Mutational analysis of a minibinder against a DUF4258 domain-containing protein

The starting design was a 73-residue helical minibinder, modelled against a DUF4258 domain-containing protein from Bdellovibrionota.

Target sequence: MRREYQIKELRINGKVINKVIIDEHVDKHVDHIDDSLVLKIVTLLDGRDFTPIRNQDGFNYFATNINYECKCYKLVWLLENDYFYIGVITLFRDRRLE

Starting binder sequence: MLERLESIADRWEKKIPPHMKFAFEVWKENFLDLYREYHNTPEGRELIRELWQEMVDFFRPFIGDDPDIQILN

This is the structural model for those sequences.
């Protein structure tokens, strides 16, 4: 079941974002990844501009490394044209740089 | 072994629905980079196995039961 959260207003790529939708496949059984962490990492995107890696079917897709609490994560996310939410597709620990 | 892992990942990619293909590509590239850089130490091989398992667990609804899931065991 996908999850939706209202959040404080963020500005990403010049867009105002006030909702996070987390994909149903984001696994809550991984001990170090939960919705609270996902939401925190998303807020770290505030005030930044990002170049999409792929643009397809009205979606812009991104993969962004975020350092949080001395760990490096890869956030895989999207923005839908003309909408004011961020979609989180997956989040995992990126151990290549640790 | 790298060629085998690449071949497995390429085969699995064909089973990934279009809306999840981008995420699979990100996981695949992260995994292959980790393998290329770290496979020659015991600590590196442990990290590789952990990432492989995380990737498999995330994408299992699409790739199903495949004997190659256990290739790094």
């Amino acid at each position: 079941m996908r999850r939706e959260y209202q959040i404080k207003e963020l500005r990403i790529n010049g867009k105002v974002i006030n909702k996070v939708i987390i994909d149903e496949h984001v696994d809550k059984h991984v001990d170090h990844i939960d919705d609270s962490l996902v939401l925190k990492i998303v807020t770290l995107l505030d005030g930044r501009d990002f170049t999409p890696i792929r643009n397809q079917d009205g979606f812009n897709y991104f993969a962004t490394n975020i350092n949080y609490e001395c760990k490096c994560y890869k956030l895989v996310w999207l923005l839908e044209n003309d909408y004011f939410y961020i979609g989180v597709i997956t989040l995992f620990r990126d151990r290549r740089l640790e | 072994m790298l060629e085998r892992l690449e071949s497995i990942a390429d085969r699995w990619e064909k089973k990934i629905p279009p809306h999840m293909k981008f995420a699979f590509e990100v996981w695949k590239e992260n995994f292959l980079d980790l393998y290329r850089e770290y496979h020659n130490t015991p600590e590196g091989r442990e990290l590789i196995r952990e990432l492989w398992q995380e990737m498999v667990d995330f994408f299992r609804p699409f790739i199903g039961d495949d004997p190659d899931i256990q290739i790094l065991n």

The binder's second helix laid Phe22, Val26 and Trp27 across the target's strands, while its Glu25 and Asp33 paired with target Arg54 and Arg96, respectively. From the third helix, Glu54 reached target Arg95, and Phe58 lay against target His25 and Thr90. All structures and binding effects described here came from computation, not measurement. Each candidate carried mutations in the binder and was compared with the reference, the best design up to that point.

(1) With p.Glu25Gln, predicted affinity fell far below the reference. Glu25, in the second helix, had formed a salt bridge with target Arg54, and the mutant could not be placed confidently. Glutamine is similar in size but neutral, suggesting that the charge mattered.

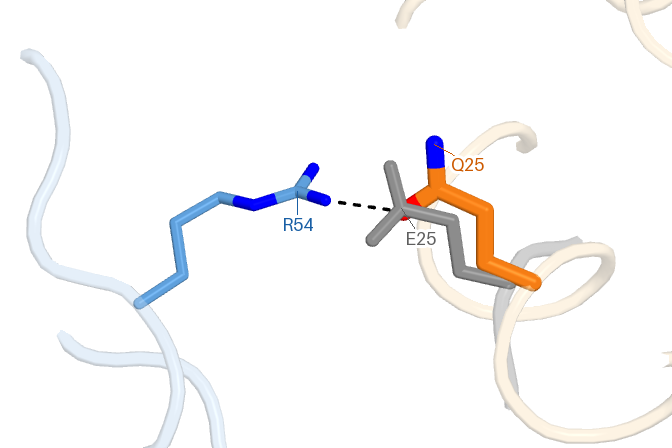
The p.Glu25Gln site beside target Arg54, with the old side chain gray, the new one orange and target residues blue. These views use one predicted model apiece and draw its polar contacts as dashes; the discussion ignores those that don't recur across predictions.

(2) The computed effect of p.Asn30Gln was to weaken binding. Asn30, further along that helix, had touched target Phe92 and Arg96 and hydrogen-bonded to Asp94. No reliable binding mode emerged; the longer amide may have fitted this space poorly.

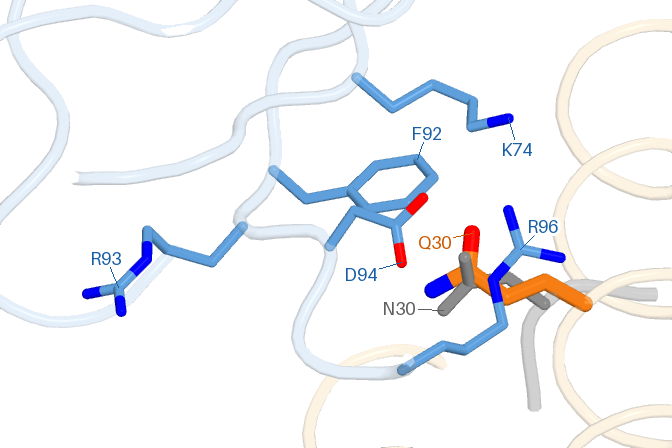
The p.Asn30Gln site with target Phe92, Asp94 and Arg96.

(3) In the model, p.Glu25Ile made the binder much less adherent and left its position uncertain. A hydrocarbon side chain cannot pair with target Arg54, so the result again pointed to a need for charge.

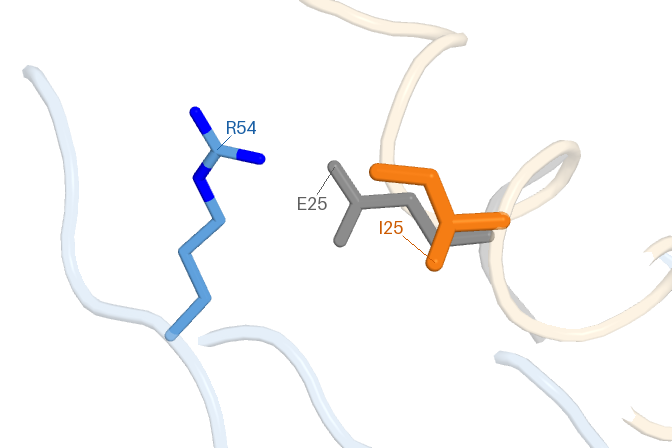
The p.Glu25Ile site beside target Arg54.

(4) Introduced together, p.Glu25Ala/p.Asn30Gln severely compromised predicted affinity. No dependable complex was obtained. The loss exceeded that with Gln30 alone, consistent with an added cost of removing the salt bridge to target Arg54.

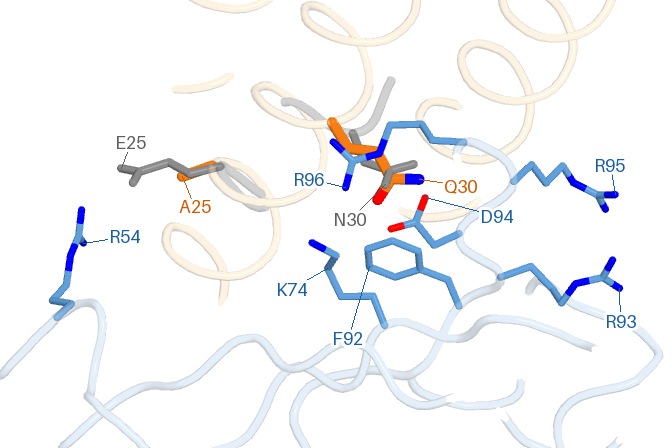
The p.Glu25Ala/p.Asn30Gln sites with target Arg54, Phe92, Asp94 and Arg96.

(5) The candidate bearing p.Phe58Met/p.Pro61Lys underperformed the reference in predicted binding. In the third helix, Met58 met target Phe92 instead of His25 and Thr90, while Lys61 leaned on His25, which proline had only grazed. Binder Glu54 also came near the like-charged target Asp31. Either that repulsion or the missing aromatic ring could have contributed.

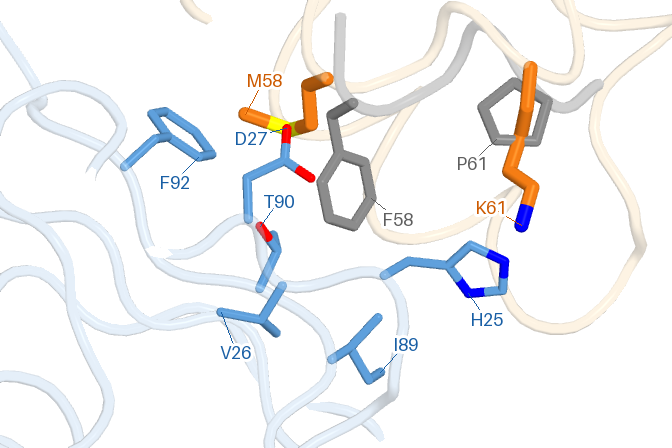
The p.Phe58Met/p.Pro61Lys sites with target His25, Thr90 and Phe92.

(6) The pair p.Phe58Val/p.Phe62Tyr amounted to a downgrade in modelled binding, with no clear docking position. Valine probably could not span target His25 and Thr90 as Phe58 had, although the hydroxyl added at position 62, previously at the fringe of His25, may have shared responsibility.

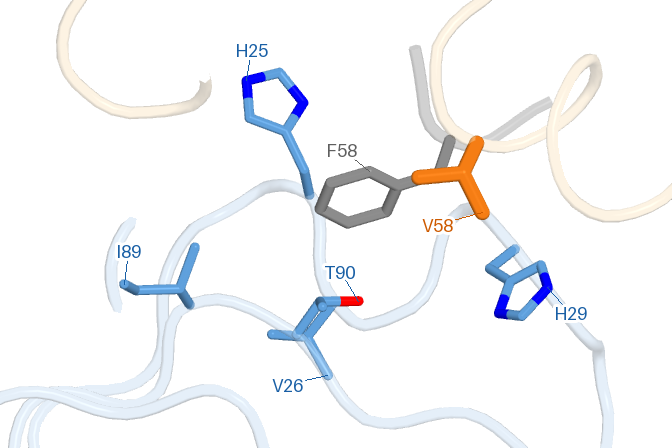
The p.Phe58Val site with target His25 and Thr90.

(7) For p.Glu54Val, predicted affinity was greatly diminished. Glu54 had formed a salt bridge with target Arg95, and the mutant lacked a trustworthy placement. Besides removing the charge, valine introduced branching near the backbone, which helices tolerate poorly; either change might have been responsible.

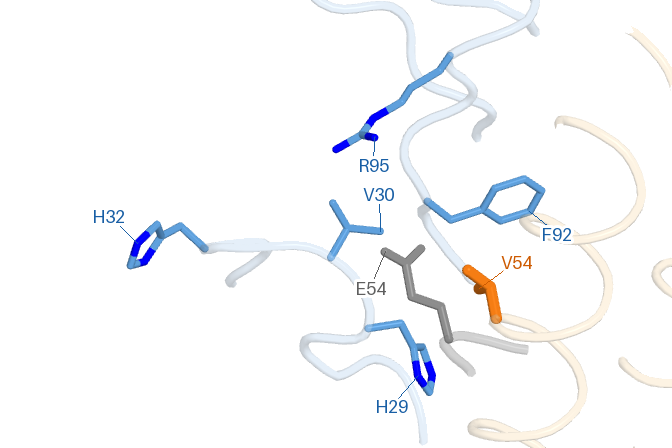
The p.Glu54Val site with target Val30 and Arg95.

(8) What p.Asp33His did to computed binding was weaken it sharply. Asp33 had rested against target Arg96 in a salt bridge, and the new complex was unresolved. A bulkier, largely neutral ring may have been a poor neighbour for that arginine.

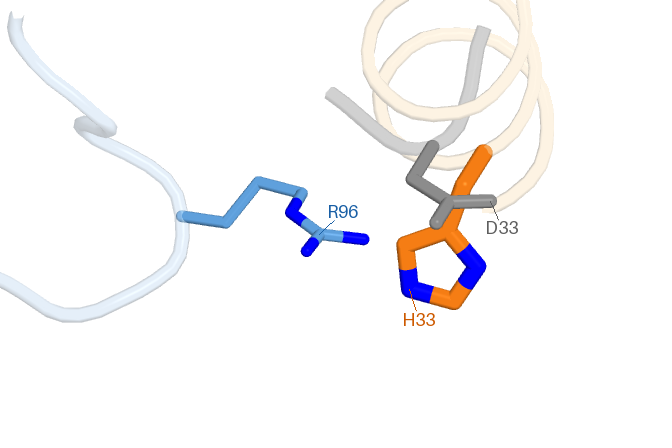
The p.Asp33His site beside target Arg96.

(9) The mutation p.Leu51Gln rendered the binder far more adherent in the model. Leu51, in the third helix, had scarcely reached target Phe92. Glutamine hydrogen-bonded to the backbone of target Arg93 and lay against Arg95, while binder Asn30 gained a hydrogen bond to Arg96. An amide apparently suited this stretch of polar backbone better than a hydrocarbon. This candidate became the reference.

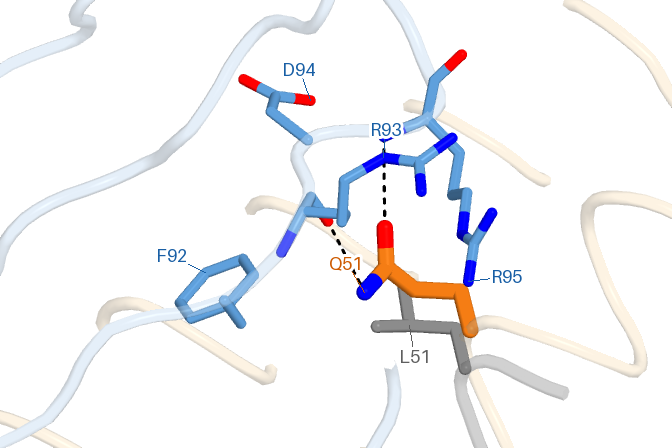
The p.Leu51Gln site with target Phe92, Arg93 and Arg95.

(10) Introduced into the new reference, p.Asn30Leu compromised predicted affinity. Leucine contacted target Lys74, Phe92, Asp94 and Arg96 but gave up asparagine's hydrogen bonds to the last two. Binder Val26 also lost contact with target Phe92, and binder Trp27 its hydrogen bond to Thr90, suggesting that the bulk displaced its neighbours.

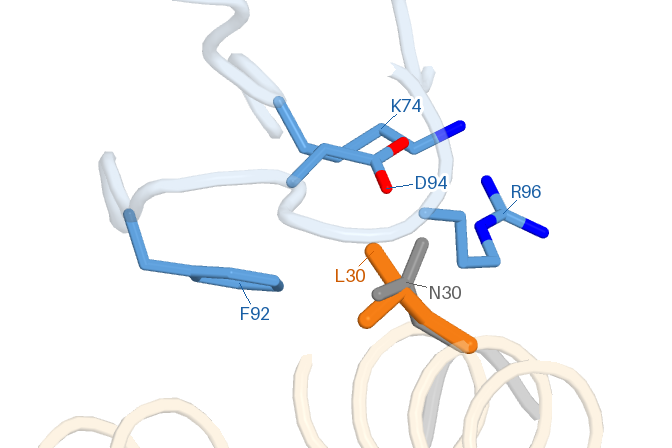
The p.Asn30Leu site with target Lys74, Phe92, Asp94 and Arg96.

(11) The binder bearing p.Glu54Ala performed like the reference computationally and was not retained. Alanine made no persistent contact, and both the salt bridge to target Arg95 and binder Asn30's hydrogen bond to Arg96 disappeared. The bridge thus seemed dispensable here. The earlier loss with valine may have reflected its shape, or the absence of Gln51.

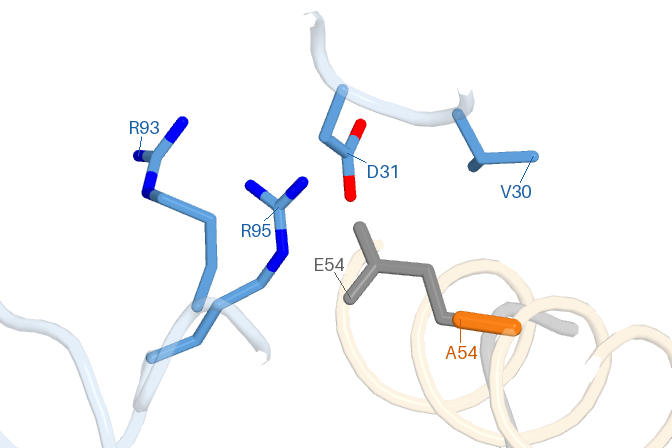
The p.Glu54Ala site with target Val30 and Arg95.

(12) The combination p.Leu47Tyr/p.Glu54Ala represented a major downgrade in predicted binding. Leu47 had only brushed target Arg95; tyrosine lay against it and hydrogen-bonded to its backbone, while Ala54 touched target Val30. However, binder Asn30 lost its bond to Asp94 and its packing against Arg96, and binder Asp33 lost its salt bridge. Since Ala54 alone had been neutral, the large ring probably disturbed this region.

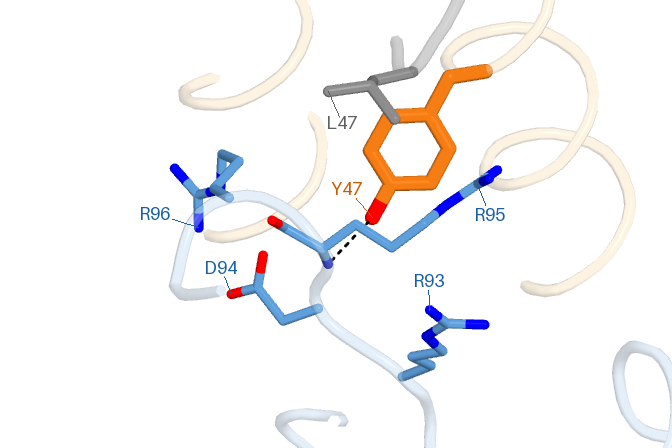
The p.Leu47Tyr site with target Asp94, Arg95 and Arg96.

(13) With p.His19Phe/p.Asn30Ala, predicted affinity improved over the reference. In a binder loop, Phe19 settled against target His25, where histidine had made no lasting contact. Ala30 kept only the contact with target Phe92, and binder Asp33 rested on Arg96 without a salt bridge. New aromatic packing, reduced crowding or both may have helped. Both mutations were carried forward.

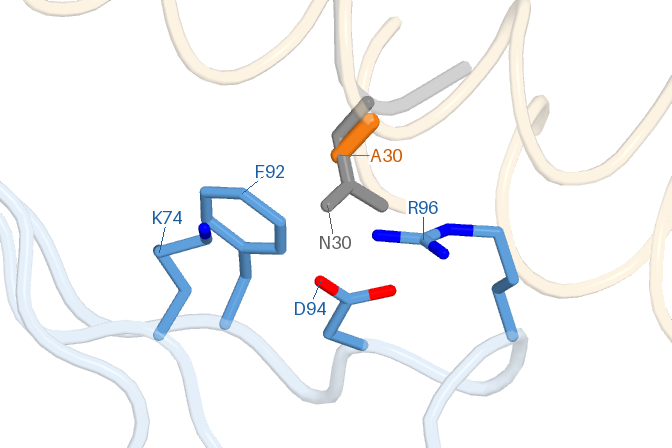
The p.Asn30Ala site with target Phe92, Asp94 and Arg96.

(14) The modelled effect of p.Glu50Lys/p.Phe58Tyr was weaker binding. Lys50 replaced a salt bridge to target Arg95 with a like charge that hardly reached it. Tyr58 exchanged contact with target His25 for Val26 and hydrogen-bonded to Thr90 and the Ile89 backbone. Meanwhile, binder Met20, Trp27 and Phe62 lost their packing against target Ile89, Thr90 and His25, respectively. The new bonds apparently did not offset these losses.

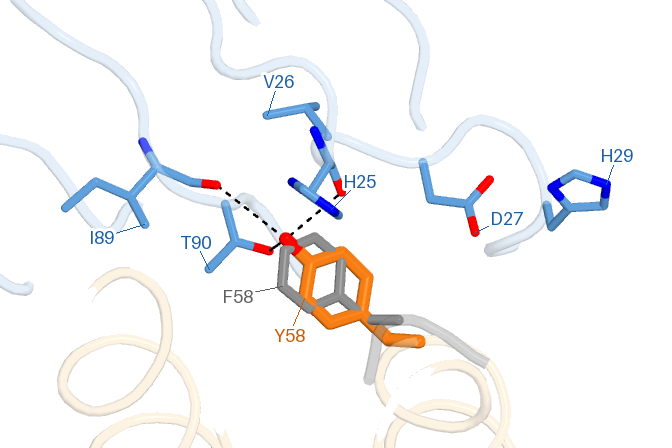
The p.Phe58Tyr site with target His25, Val26, Ile89 and Thr90.

(15) On its own, p.Glu50Tyr made the binder less adherent in the prediction. Tyrosine still lay against target Arg95 but could not form the salt bridge, and binder Leu47 lost contact with that arginine. Although binder Asp33 regained its bridge to Arg96, an acid seemed preferable at position 50.

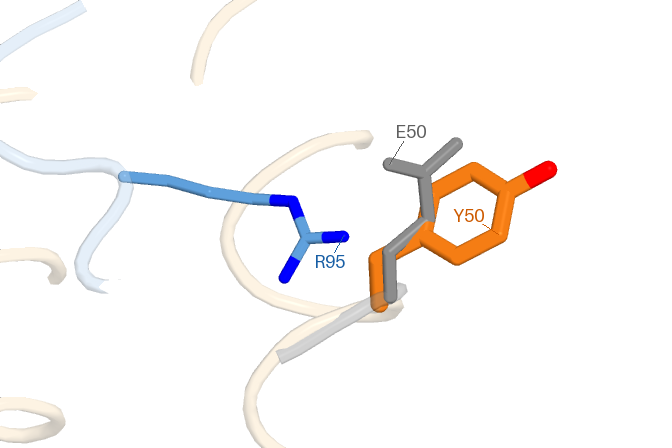
The p.Glu50Tyr site beside target Arg95.

(16) Introduced jointly, p.Ala23Ile/p.Leu34Asp gave a badly compromised computed affinity and no credible placement. In the second helix, Ala23 had sat just within reach of target Val76, Ile89 and Thr90, and Leu34 against Arg95 and Arg96. Isoleucine may have crowded the strands, or aspartate may have removed useful nonpolar contact with the arginine side chains.

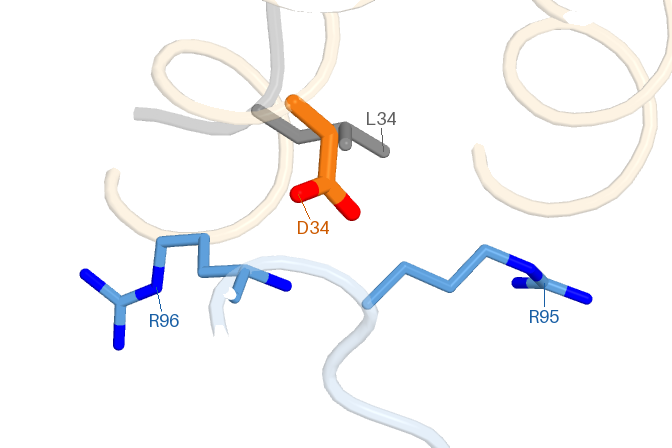
The p.Leu34Asp site with target Arg95 and Arg96.

(17) The candidate bearing p.Phe62Trp outperformed the reference in predicted binding and replaced it. Both residues lay against target His25 from the third helix, so contacts alone did not explain the gain. The broader indole ring may have covered the histidine more fully.

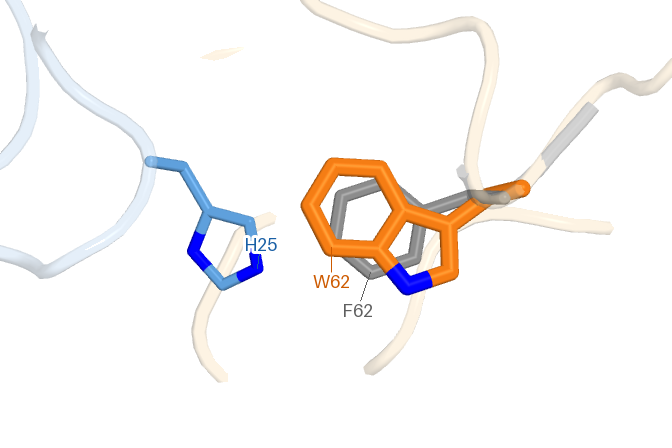
The p.Phe62Trp site beside target His25.

(18) The mutation p.Trp27Tyr was a steep downgrade in modelled binding. Tyrosine stayed against target Thr90 and Phe92 but lost tryptophan's contact with His29 and its hydrogen bond to Thr90. The indole's size and NH donor together probably suited this site.

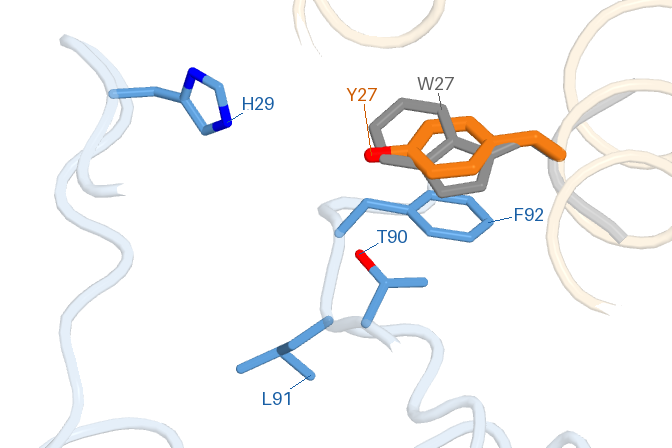
The p.Trp27Tyr site with target His29, Thr90 and Phe92.

The best design was therefore candidate 17, carrying p.His19Phe/p.Asn30Ala/p.Leu51Gln/p.Phe62Trp. It was predicted to bind far better than the starting design, through a confidently modelled interface.

Final binder sequence: MLERLESIADRWEKKIPPFMKFAFEVWKEAFLDLYREYHNTPEGRELIREQWQEMVDFFRPWIGDDPDIQILN

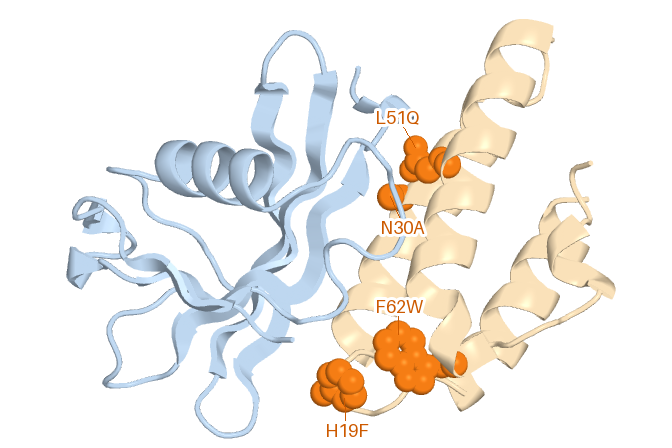
The final complex, with the target pale blue, the binder pale orange and side chains differing from the start as orange spheres.

Overall, the predictions favored a nonpolar core with polar partners at its edges. Binder Met20, Phe22 and Val26, though never varied, covered the target's strands, alongside tryptophan at position 27. Around target His25, the preferred designs placed aromatic rings: Phe58, Trp62 and Phe19, the last tested only with Ala30. Acids were favored at position 25, facing target Arg54, and position 50, facing Arg95, whereas the acid at 54 could give way to alanine. Glutamine at 51 supplied a hydrogen bond to the target backbone, at Arg95 in the final model. Near target Arg96, the predictions supported keeping binder Asp33 and Leu34, with untested Glu37 providing the final salt bridge. They argued against removing the charge at 25 or 50, shrinking the ring at 27, exceeding asparagine's size at 30, and placing histidine at 33, valine at 54 or, probably, tyrosine at 47.